The target is a DUF6894 domain-containing protein from Fulvimarina manganoxydans, possibly just one domain of it, with this sequence: MTHASGAAMPRFFFHVTNGARELDREGTELPSFEAARAQAVMFGATVLQHQPDLVLNSGSWRVEVTDETGCLLFVIAMLAMSSPQAEAIH

The binder is a nanobody of 113 residues, which starts as: DVQLVESGGGLVQPGGSLRLSCAASESGFAIGFMAWYRQGPGEQRELVAVISSGSLKHYADSVKGRFTISRDNAKNMVYLLMSNLRPEDTAVYYCNRVNEEPWGQGTQVTVSS

The predicted pose of the binder on its target:
């Protein structure tokens, strides 16, 4: 953990991709990278619990977590793929 | 028990705007995810928007670009700013902490000319 003087916490940006990328321009101050990973997982679980079609219709849904410089730190993705057998059903 | 009280609904013409408010009685609110849901006549309740404890947000496709969810942790408030309202937005709107069971009374939004 880097030493932070005063009140500054790291800021993380959570960009959502479901076909098009939706940028998080505001970001969230969180105490650690581990907290940012947990937030991304919990957010994704909440959204997909209520809107599973985000994955089922497009095949994928993901959150890309970056720092203030835009460096990619973590990705969570949900994928839905049908087998070739299921796709051949008439 | 946390009490969630929705307010700010009303009758508005198509193209109009409303701001819904959600007040919570306890400070634990500032840590969790909050969401707005709506239920139209004869319909199942659907998710409208989600906000994390910070600024991570998600919107249903039907409201994206028109609605904005926000929170003010100091006031223990969550808001839904609704713009460019359409008749299909007519519903009772509910706020809740995600994974919490008790639903409030909701606030009726009616979009009609």
């Amino acid at each position: 953990m880097t030493h932070a003087s005063g009140a500054a916490m790291p800021r993380f940006f959570f960009h959502v991709t479901n076909g098009a990328r939706e940028l998080d321009r505001e970001g969230t101050e969180l105490p650690s990278f581990e907290a940012a990973r947990a937030q991304a997982v919990m957010f994704g679980a909440t959204v997909l619990q209520h809107q599973p079609d985000l994955v089922l219709n497009s095949g994928s849904w993901r959150v890309e977590v970056t720092d203030e410089t835009g460096c990619l730190l973590f990705v969570i993705a949900m994928l839905a793929m049908s087998s070739p057998q299921a796709e051949a059903i008439h | 028990d946390v009490q969630l009280v929705e307010s700010g609904g009303g009758l508005v013409q198509p193209g109009g705007s409303l701001r819904l408010s959600c007040a919570a009685s306890e400070s634990g609110f500032a840590i969790g995810f909050m969401a707005w849901y709506r239920q139209g006549p004869g319909e199942q309740r659907e998710l409208v928007a989600v906000i994390s404890s910070g600024s991570l947000k998600h919107y249903a496709d039907s409201v994206k670009g028109r609605f904005t969810i926000s929170r003010d942790n100091a006031k223990n408030m969550v808001y839904l700013l609704m713009s460019n309202l359409r008749p299909e937005d007519t519903a009772v709107y509910y706020c809740n902490r995600v994974n919490e069971e008790p639903w409030g009374q909701g606030t009726q939004v009616t979009v009609s000319s």

Every structure here is computed, as is every verdict on whether binding rises, falls or holds; nothing is measured. Residues are numbered sequentially along each chain, without an antibody numbering scheme.

The starting design sits against a helical stretch of the target. The binder's Phe33, in CDR1, rests on target Gln39, Met42 and Phe43. From CDR2, Val50, Leu56 and His58 also gather around Phe43, while Ser53 hydrogen-bonds to Gln39 and Ser55 to the loop at Gly27 and Thr28. Val98 in CDR3 meets target Thr46. In the framework, Tyr37 and Leu47 lie against target His50, and Lys64 forms a salt bridge with Glu22. Each mutant is compared with the parent, meaning the best design so far.

Does I31G/S55R/V98L compromise predicted recognition of the target?

Result: Yes, predicted recognition suffers, and the mutant has no reliable pose. Binder Ile31 makes no steady contact, but Ser55 fits against target Glu26, Gly27 and Thr28, where a long arginine may not reproduce its short hydrogen bonds. Leucine also enlarges the side chain facing Thr46, so the cause is not isolated.

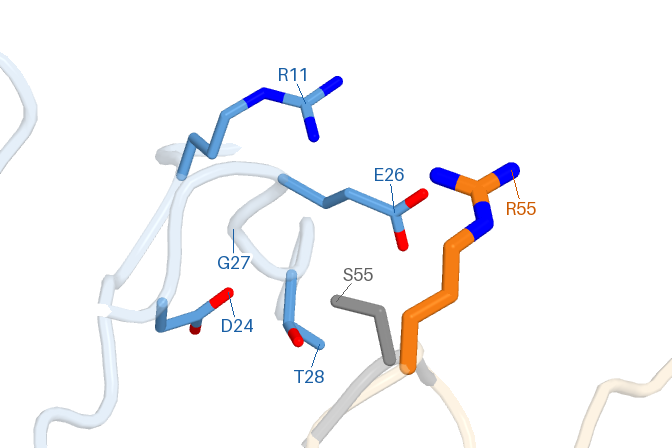
S55R is shown near target Glu26, Gly27 and Thr28, with the old side chain gray, the new one orange and target residues blue. The close-ups each come from a single predicted structure, whose polar contacts are dashed; some don't hold up in repeat predictions, and the text doesn't count them.

In the model, does F33L/G54L/H58N hold onto the target as well as the parent?

Result: No, it is predicted to hold on less well, and its placement is uncertain. Binder Phe33 and His58 both lie on target Phe43, so removing their rings probably leaves it less well covered. Leucine also adds bulk where Gly54 only grazes target Thr28.

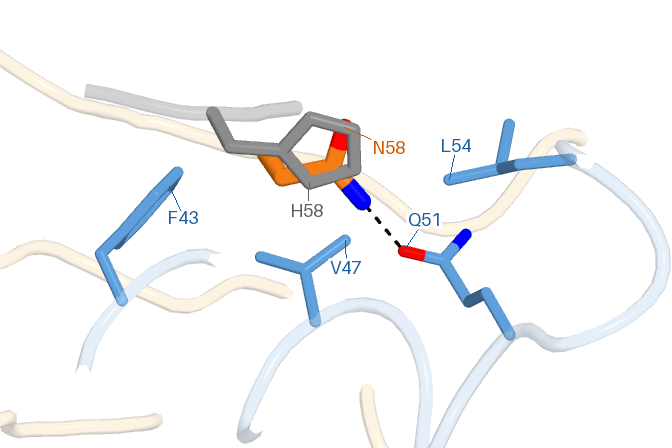
H58N is shown with target Phe43, Val47, Gln51 and Leu54.

How does computed binding shift, if at all, with F33N/G54Y/H58Y?

Result: Computed binding shifts downward, with no dependable pose. Tyrosine keeps a ring at binder position 58, but small, polar asparagine seems a poor substitute for Phe33 against target Met42 and Phe43. A tyrosine at 54 may also crowd target Thr28.

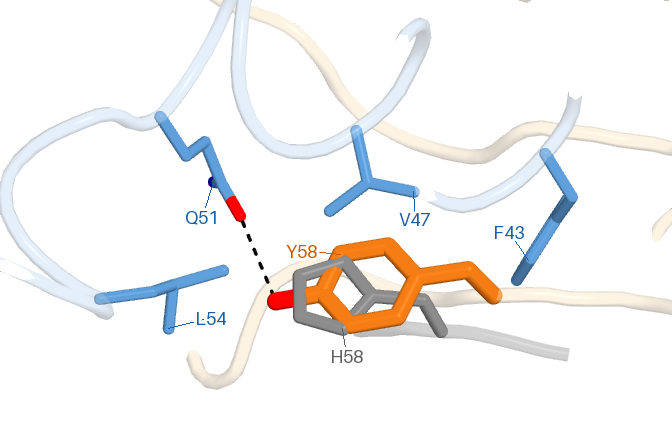
H58Y appears beside target Phe43, Val47, Gln51 and Leu54.

Is F33N/S55G/H58F predicted to bind worse than the parent?

Result: Yes, it is predicted to be worse, and it cannot be placed with confidence. The binder gives up the Phe33 ring, the Ser55 hydroxyl and the ability of His58 to hydrogen-bond to target Gln51. Any of these could be responsible.

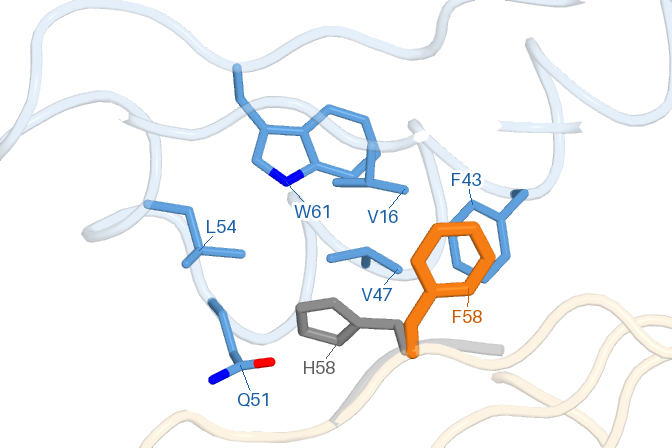
H58F is drawn near target Val16, Phe43, Val47 and Gln51, with the mutant laid onto the parent's pose.

Does S55G/L56I/V98L reduce modelled binding?

Result: Yes, modelled binding falls, and no clear pose emerges. The mutations at binder positions 56 and 98 keep hydrophobic side chains facing target Phe14, Phe43 and Thr46. Glycine at 55 removes a hydroxyl and loosens the backbone, which might unsettle CDR2.

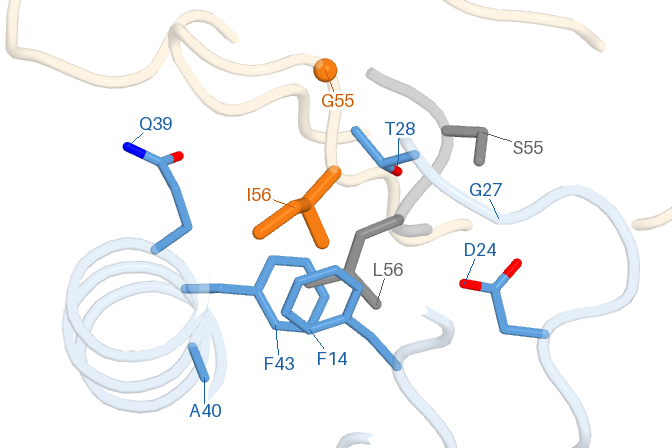
L56I and S55G are shown with target Phe14, Thr28, Gln39 and Phe43.

Does F33G/S55A/K57W compromise recognition in the model?

Result: Yes, predicted recognition is weaker and the pose is unresolved. Glycine leaves nothing to replace the binder's Phe33 ring on the target helix, and alanine lacks the hydroxyl of Ser55. Lys57 only brushes target Glu26 and Phe43, but tryptophan removes a positive charge near that glutamate.

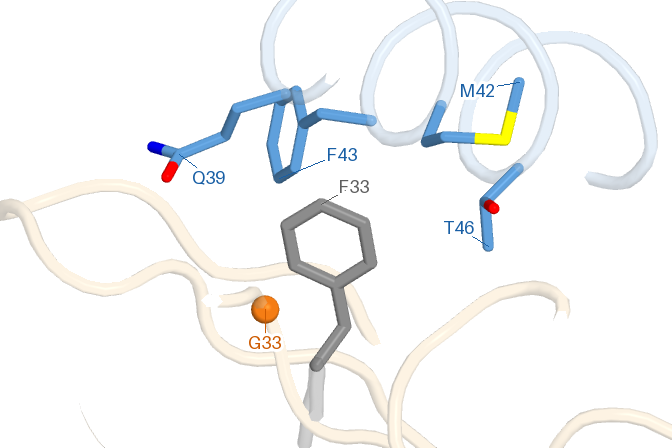
F33G faces target Gln39, Met42, Phe43 and Thr46.

Is S55G/L56I/H58W expected to hold onto the target as well as the parent?

Result: No, its expected hold is weaker, with no trustworthy placement. Tryptophan may be too broad for the spot that binder His58 occupies by target Phe43, Val47 and Gln51. However, S55G/L56I also appeared in an earlier losing mutant, so the ring need not be the cause.

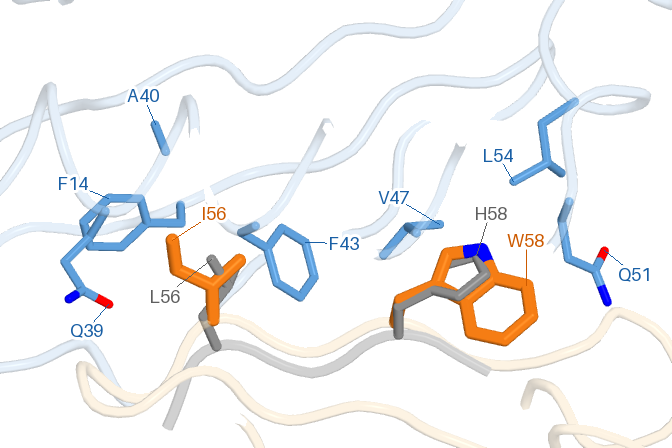
H58W and L56I are drawn among target Phe14, Phe43, Val47 and Gln51.

Which way, if any, does V50F/G54Y/H58M move predicted binding?

Result: Predicted binding moves down, and the pose is uncertain. Binder Val50 already touches target Phe43, so phenylalanine may overfill that space. Methionine trades the flat His58 ring for a flexible chain, and tyrosine again puts a large group where Gly54 sits.

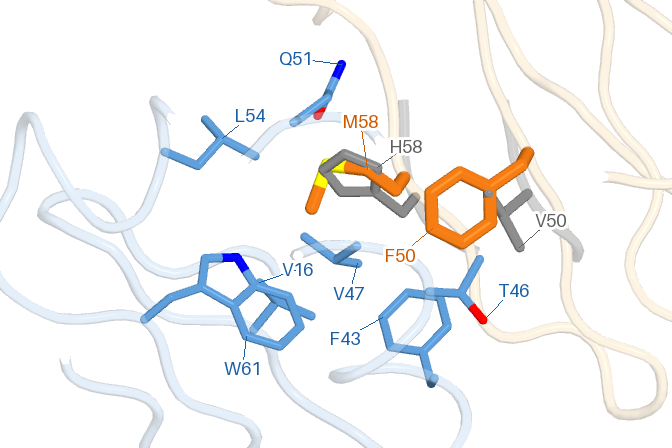
H58M and V50F are shown with target Phe43, Thr46, Val47 and Trp61.

Is F33W/S52Y/S55Y worse at binding than the parent, as computed?

Result: Yes, it computes as worse, without a convincing pose. All three binder side chains grow: Phe33 on the helix, Ser52 at the edge of target Gln39, and Ser55 against the Thr28 loop. Together they may keep the surfaces from closing.

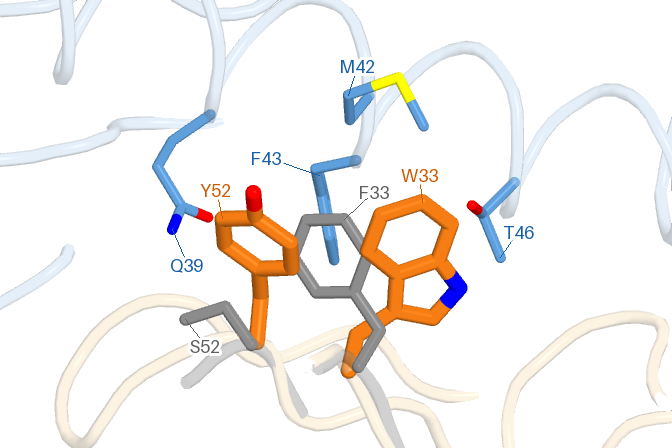
F33W and S52Y appear by target Gln39, Met42, Phe43 and Thr46, with the mutant laid onto the parent's pose.

Does G54D/S55G/L56M reduce predicted binding?

Result: Yes, predicted binding drops, and the model settles on no firm arrangement. Aspartate brings negative charge to a binder loop near target Glu26, and the Ser55 hydroxyl goes. Methionine stays hydrophobic but may fit target Phe14 and Phe43 less snugly than Leu56.

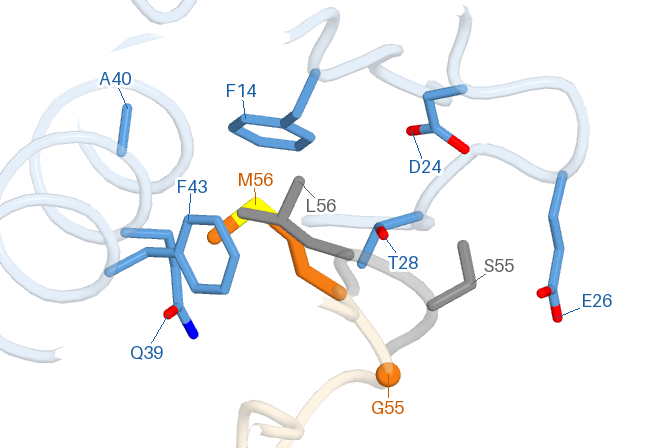
L56M and S55G are shown near target Phe14, Glu26, Thr28 and Phe43.

Does G54I/L56Y/K57S compromise modelled recognition?

Result: Yes, modelled recognition is compromised, and the placement is unreliable. Tyrosine may be too large for the space binder Leu56 fills against target Phe14 and Phe43. Gly54 and Lys57 make only glancing contacts, which say little about their replacements.

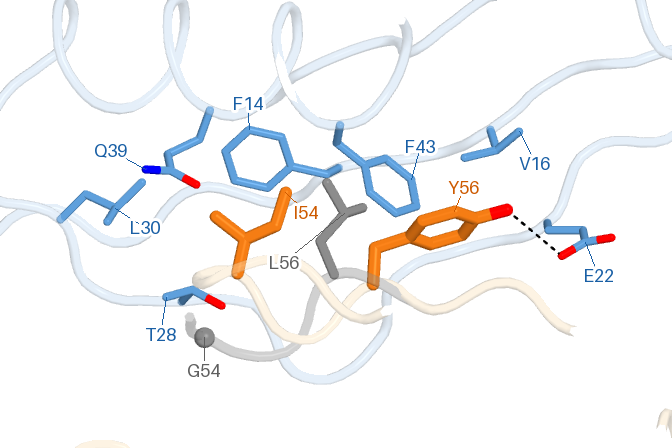
L56Y and G54I are drawn with target Phe14, Thr28, Leu30 and Phe43.

Is G54V/L56I/Y59H predicted to hold onto the target as well as the parent?

Result: Yes, and even better by prediction, so it becomes the parent. Where binder Gly54 hardly reached target Thr28, Val54 nestles against Thr28 and Gln39 and hydrogen-bonds to Thr28 through its backbone. Ile56 keeps Phe14 and Phe43 and adds Gln39. Tyr59 only grazed target Gln51, whereas His59 bonds to Glu22 through both side chain and backbone.

Elsewhere in the binder, Ser52 now meets target Phe43 and Asn99 bonds to His50, while Ser55 loses a hydrogen bond to Thr28. Compact, branched side chains seem to suit this hydrophobic patch, though the three mutations share the credit.

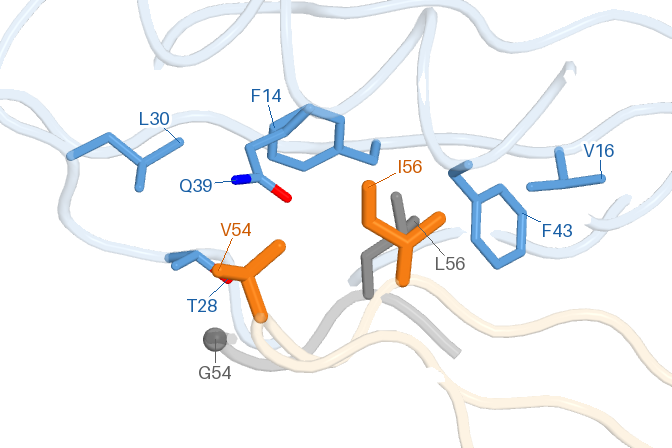
L56I and G54V are shown among target Phe14, Thr28, Leu30, Gln39 and Phe43.

How does computed binding respond to F33H/S53N/V54L?

Result: Computed binding declines, and no secure pose is found. In this parent, binder Phe33 lies on target Met42, Phe43 and Thr46, a surface that more polar histidine probably suits less well. Leucine may overreach the Val54 site, while Ser53 now only skims target Gln39.

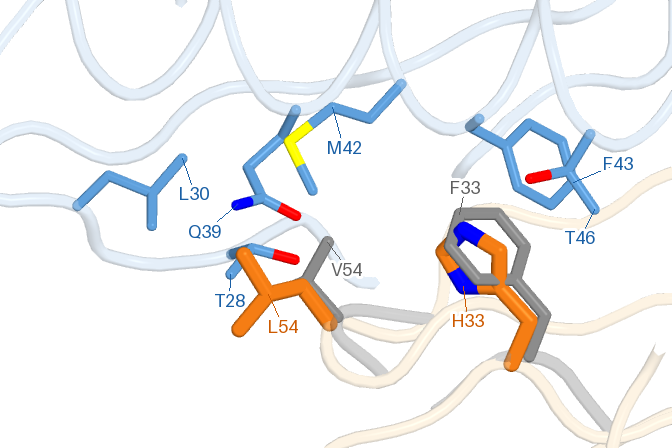
V54L and F33H appear with target Thr28, Gln39, Met42 and Phe43.

Is S53K/V54I/I56Y a worse binder than the parent in the model?

Result: Yes, it is predicted to be far worse, with its pose in doubt. Binder positions 53, 54 and 56 all lie near target Gln39, and each gains bulk, so crowding is plausible. Ile54 and Tyr56 have now appeared together in two losing mutants.

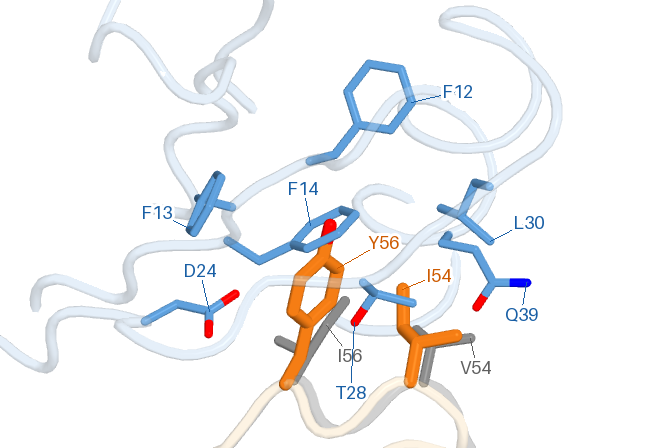
I56Y and V54I are drawn near target Phe14, Thr28, Leu30 and Gln39, with the mutant laid onto the parent's pose.

Does V54S/I56S/H59N reduce expected binding?

Result: Yes, expected binding falls sharply, and the mutant has no credible pose. The serines strip away the hydrophobic bulk that binder Val54 and Ile56 set against target Thr28, Phe14 and Phe43. Asparagine can hydrogen-bond, but may not reach target Glu22 as His59 does.

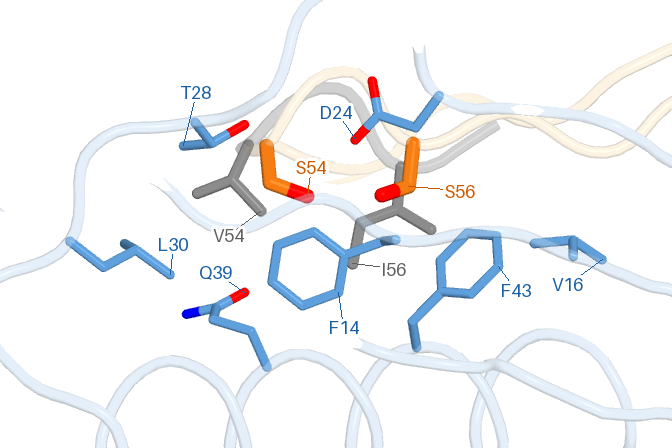
V54S and I56S are shown by target Phe14, Thr28, Gln39 and Phe43, with the mutant laid onto the parent's pose.

Does F33W/S52I compromise predicted recognition?

Result: Yes, predicted recognition is badly compromised, and the placement is unclear. Binder Phe33 and Ser52 both already touch target Phe43. Enlarging them together probably overfills the space, even though the replacements are hydrophobic.

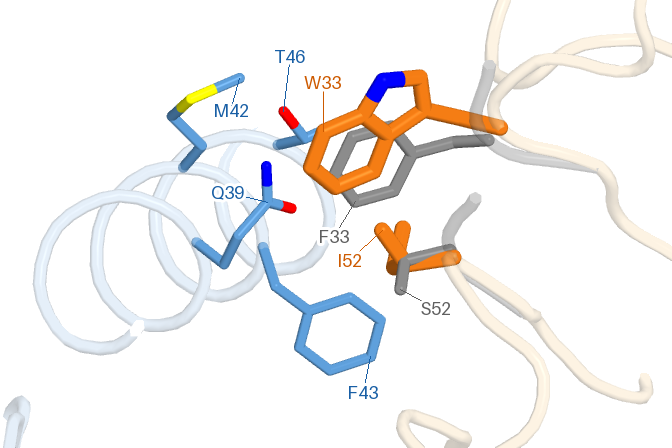
F33W and S52I face target Gln39, Met42, Phe43 and Thr46, with the mutant laid onto the parent's pose.

Does H58F/V98L hold onto the target as well as the parent, as modelled?

Result: Yes, and its modelled hold is far better, making it the new parent. Binder His58 had come to lie among target Val16, Phe43, Leu54 and Trp61, with a hydrogen bond to Glu22. Phe58 gives up Trp61 and that bond but keeps the rest, a greasy setting that plausibly favors a nonpolar ring. Val98 touched target Thr46 and His50; Leu98 rests on His50 and adds a backbone hydrogen bond to it.

The binder also loses the Val50 contact with Phe43 and the Asn99 bond to His50, so contacts alone do not explain so large a gain. Both mutations appeared earlier in losing mutants, which suggests that their company matters.

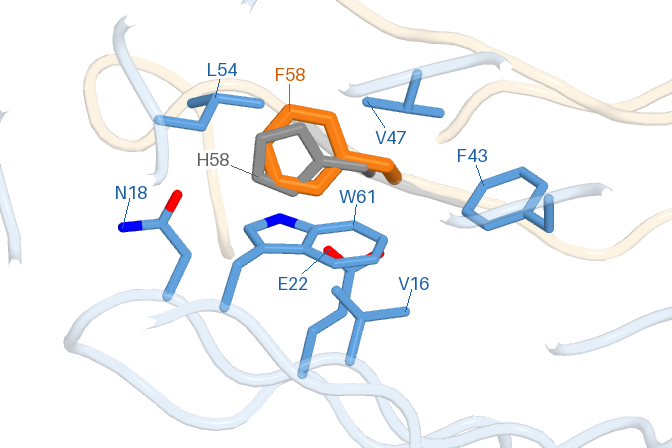
H58F is shown among target Val16, Glu22, Phe43, Leu54 and Trp61.

How does predicted binding shift, if at all, with G32N/N99G/E100G?

Result: Predicted binding shifts upward, and this mutant becomes the parent. None of these binder positions has a steady target contact beforehand, and afterward only Gly99 brushes target His50. Neighboring Leu98 loses its backbone bond to His50 but gains contact with Thr46 and Val47. The glycines may let CDR3 settle closer to the helix, though their effect is not separated from that of Asn32.

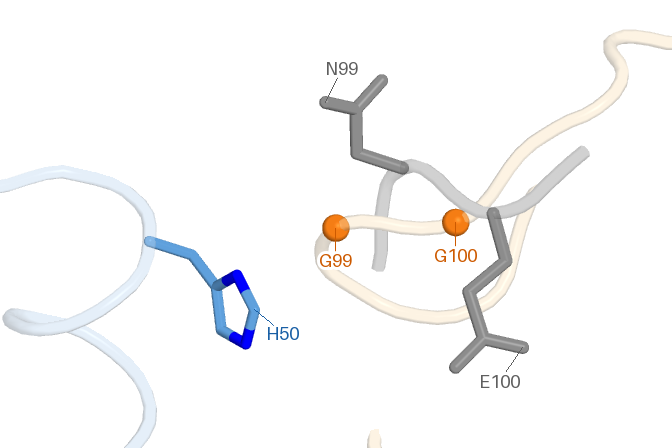
N99G and E100G are drawn near target His50.

Is F33S/S52W/I56V predicted to bind worse than the parent?

Result: Yes, far worse by prediction, and no reliable pose remains. All three binder positions touch target Phe43. Serine removes the Phe33 ring, valine shortens Ile56, and tryptophan is much larger than Ser52, probably leaving gaps in some places and crowding in another.

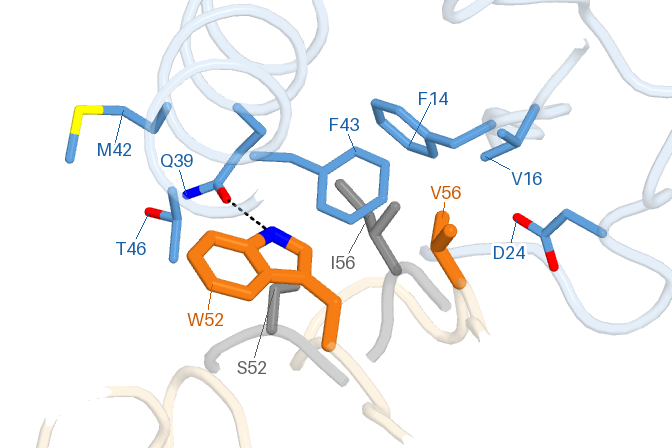
I56V and S52W are shown with target Phe14, Gln39, Met42 and Phe43.

The best design overall carries G32N/G54V/L56I/H58F/Y59H/V98L/N99G/E100G. It is predicted to bind far better than the start, although its modelled interface is only moderately confident. Its sequence is: DVQLVESGGGLVQPGGSLRLSCAASESGFAINFMAWYRQGPGEQRELVAVISSVSIKFHADSVKGRFTISRDNAKNMVYLLMSNLRPEDTAVYYCNRLGGEPWGQGTQVTVSS

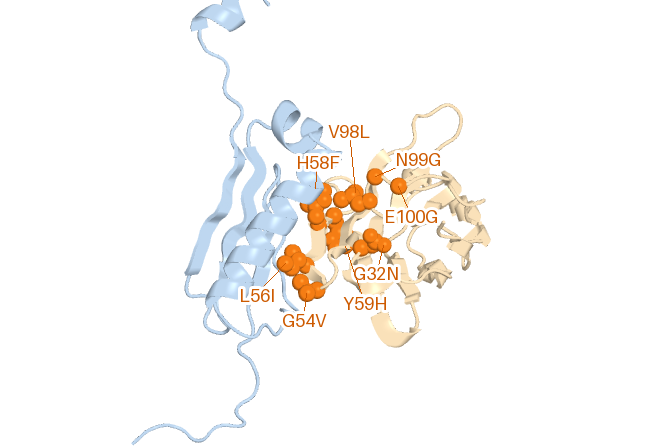
The whole final complex is shown with the target pale blue, the binder pale orange and the side chains that differ from the start as orange spheres.

For this target, the predictions favor a close hydrophobic fit around its Phe43. On the binder, that means phenylalanine at 33 against target Met42, Phe43 and Thr46, a small serine at 52, isoleucine at 56 against Phe14, Gln39 and Phe43, and phenylalanine at 58 against Val16, Asn18, Phe43 and Leu54. Compact Val54 covers target Thr28, Leu30 and Gln39, while Leu98, followed by glycines, covers Thr46, Val47 and His50.

At the rim, the predictions favor polar partners for the target's acidic loop residues: binder Lys57 forms a salt bridge with Glu26, His59 hydrogen-bonds to Glu22, and Lys64 lies against Glu22 while bonding to the backbone of Ala20.

They disfavor mutants that replace binder Phe33 or Ser55, enlarge Ser52, put tyrosine at 54 or 56, or shrink Val54 and Ile56. Since every mutant combines several mutations, these are patterns across combinations, and no single substitution is tested alone.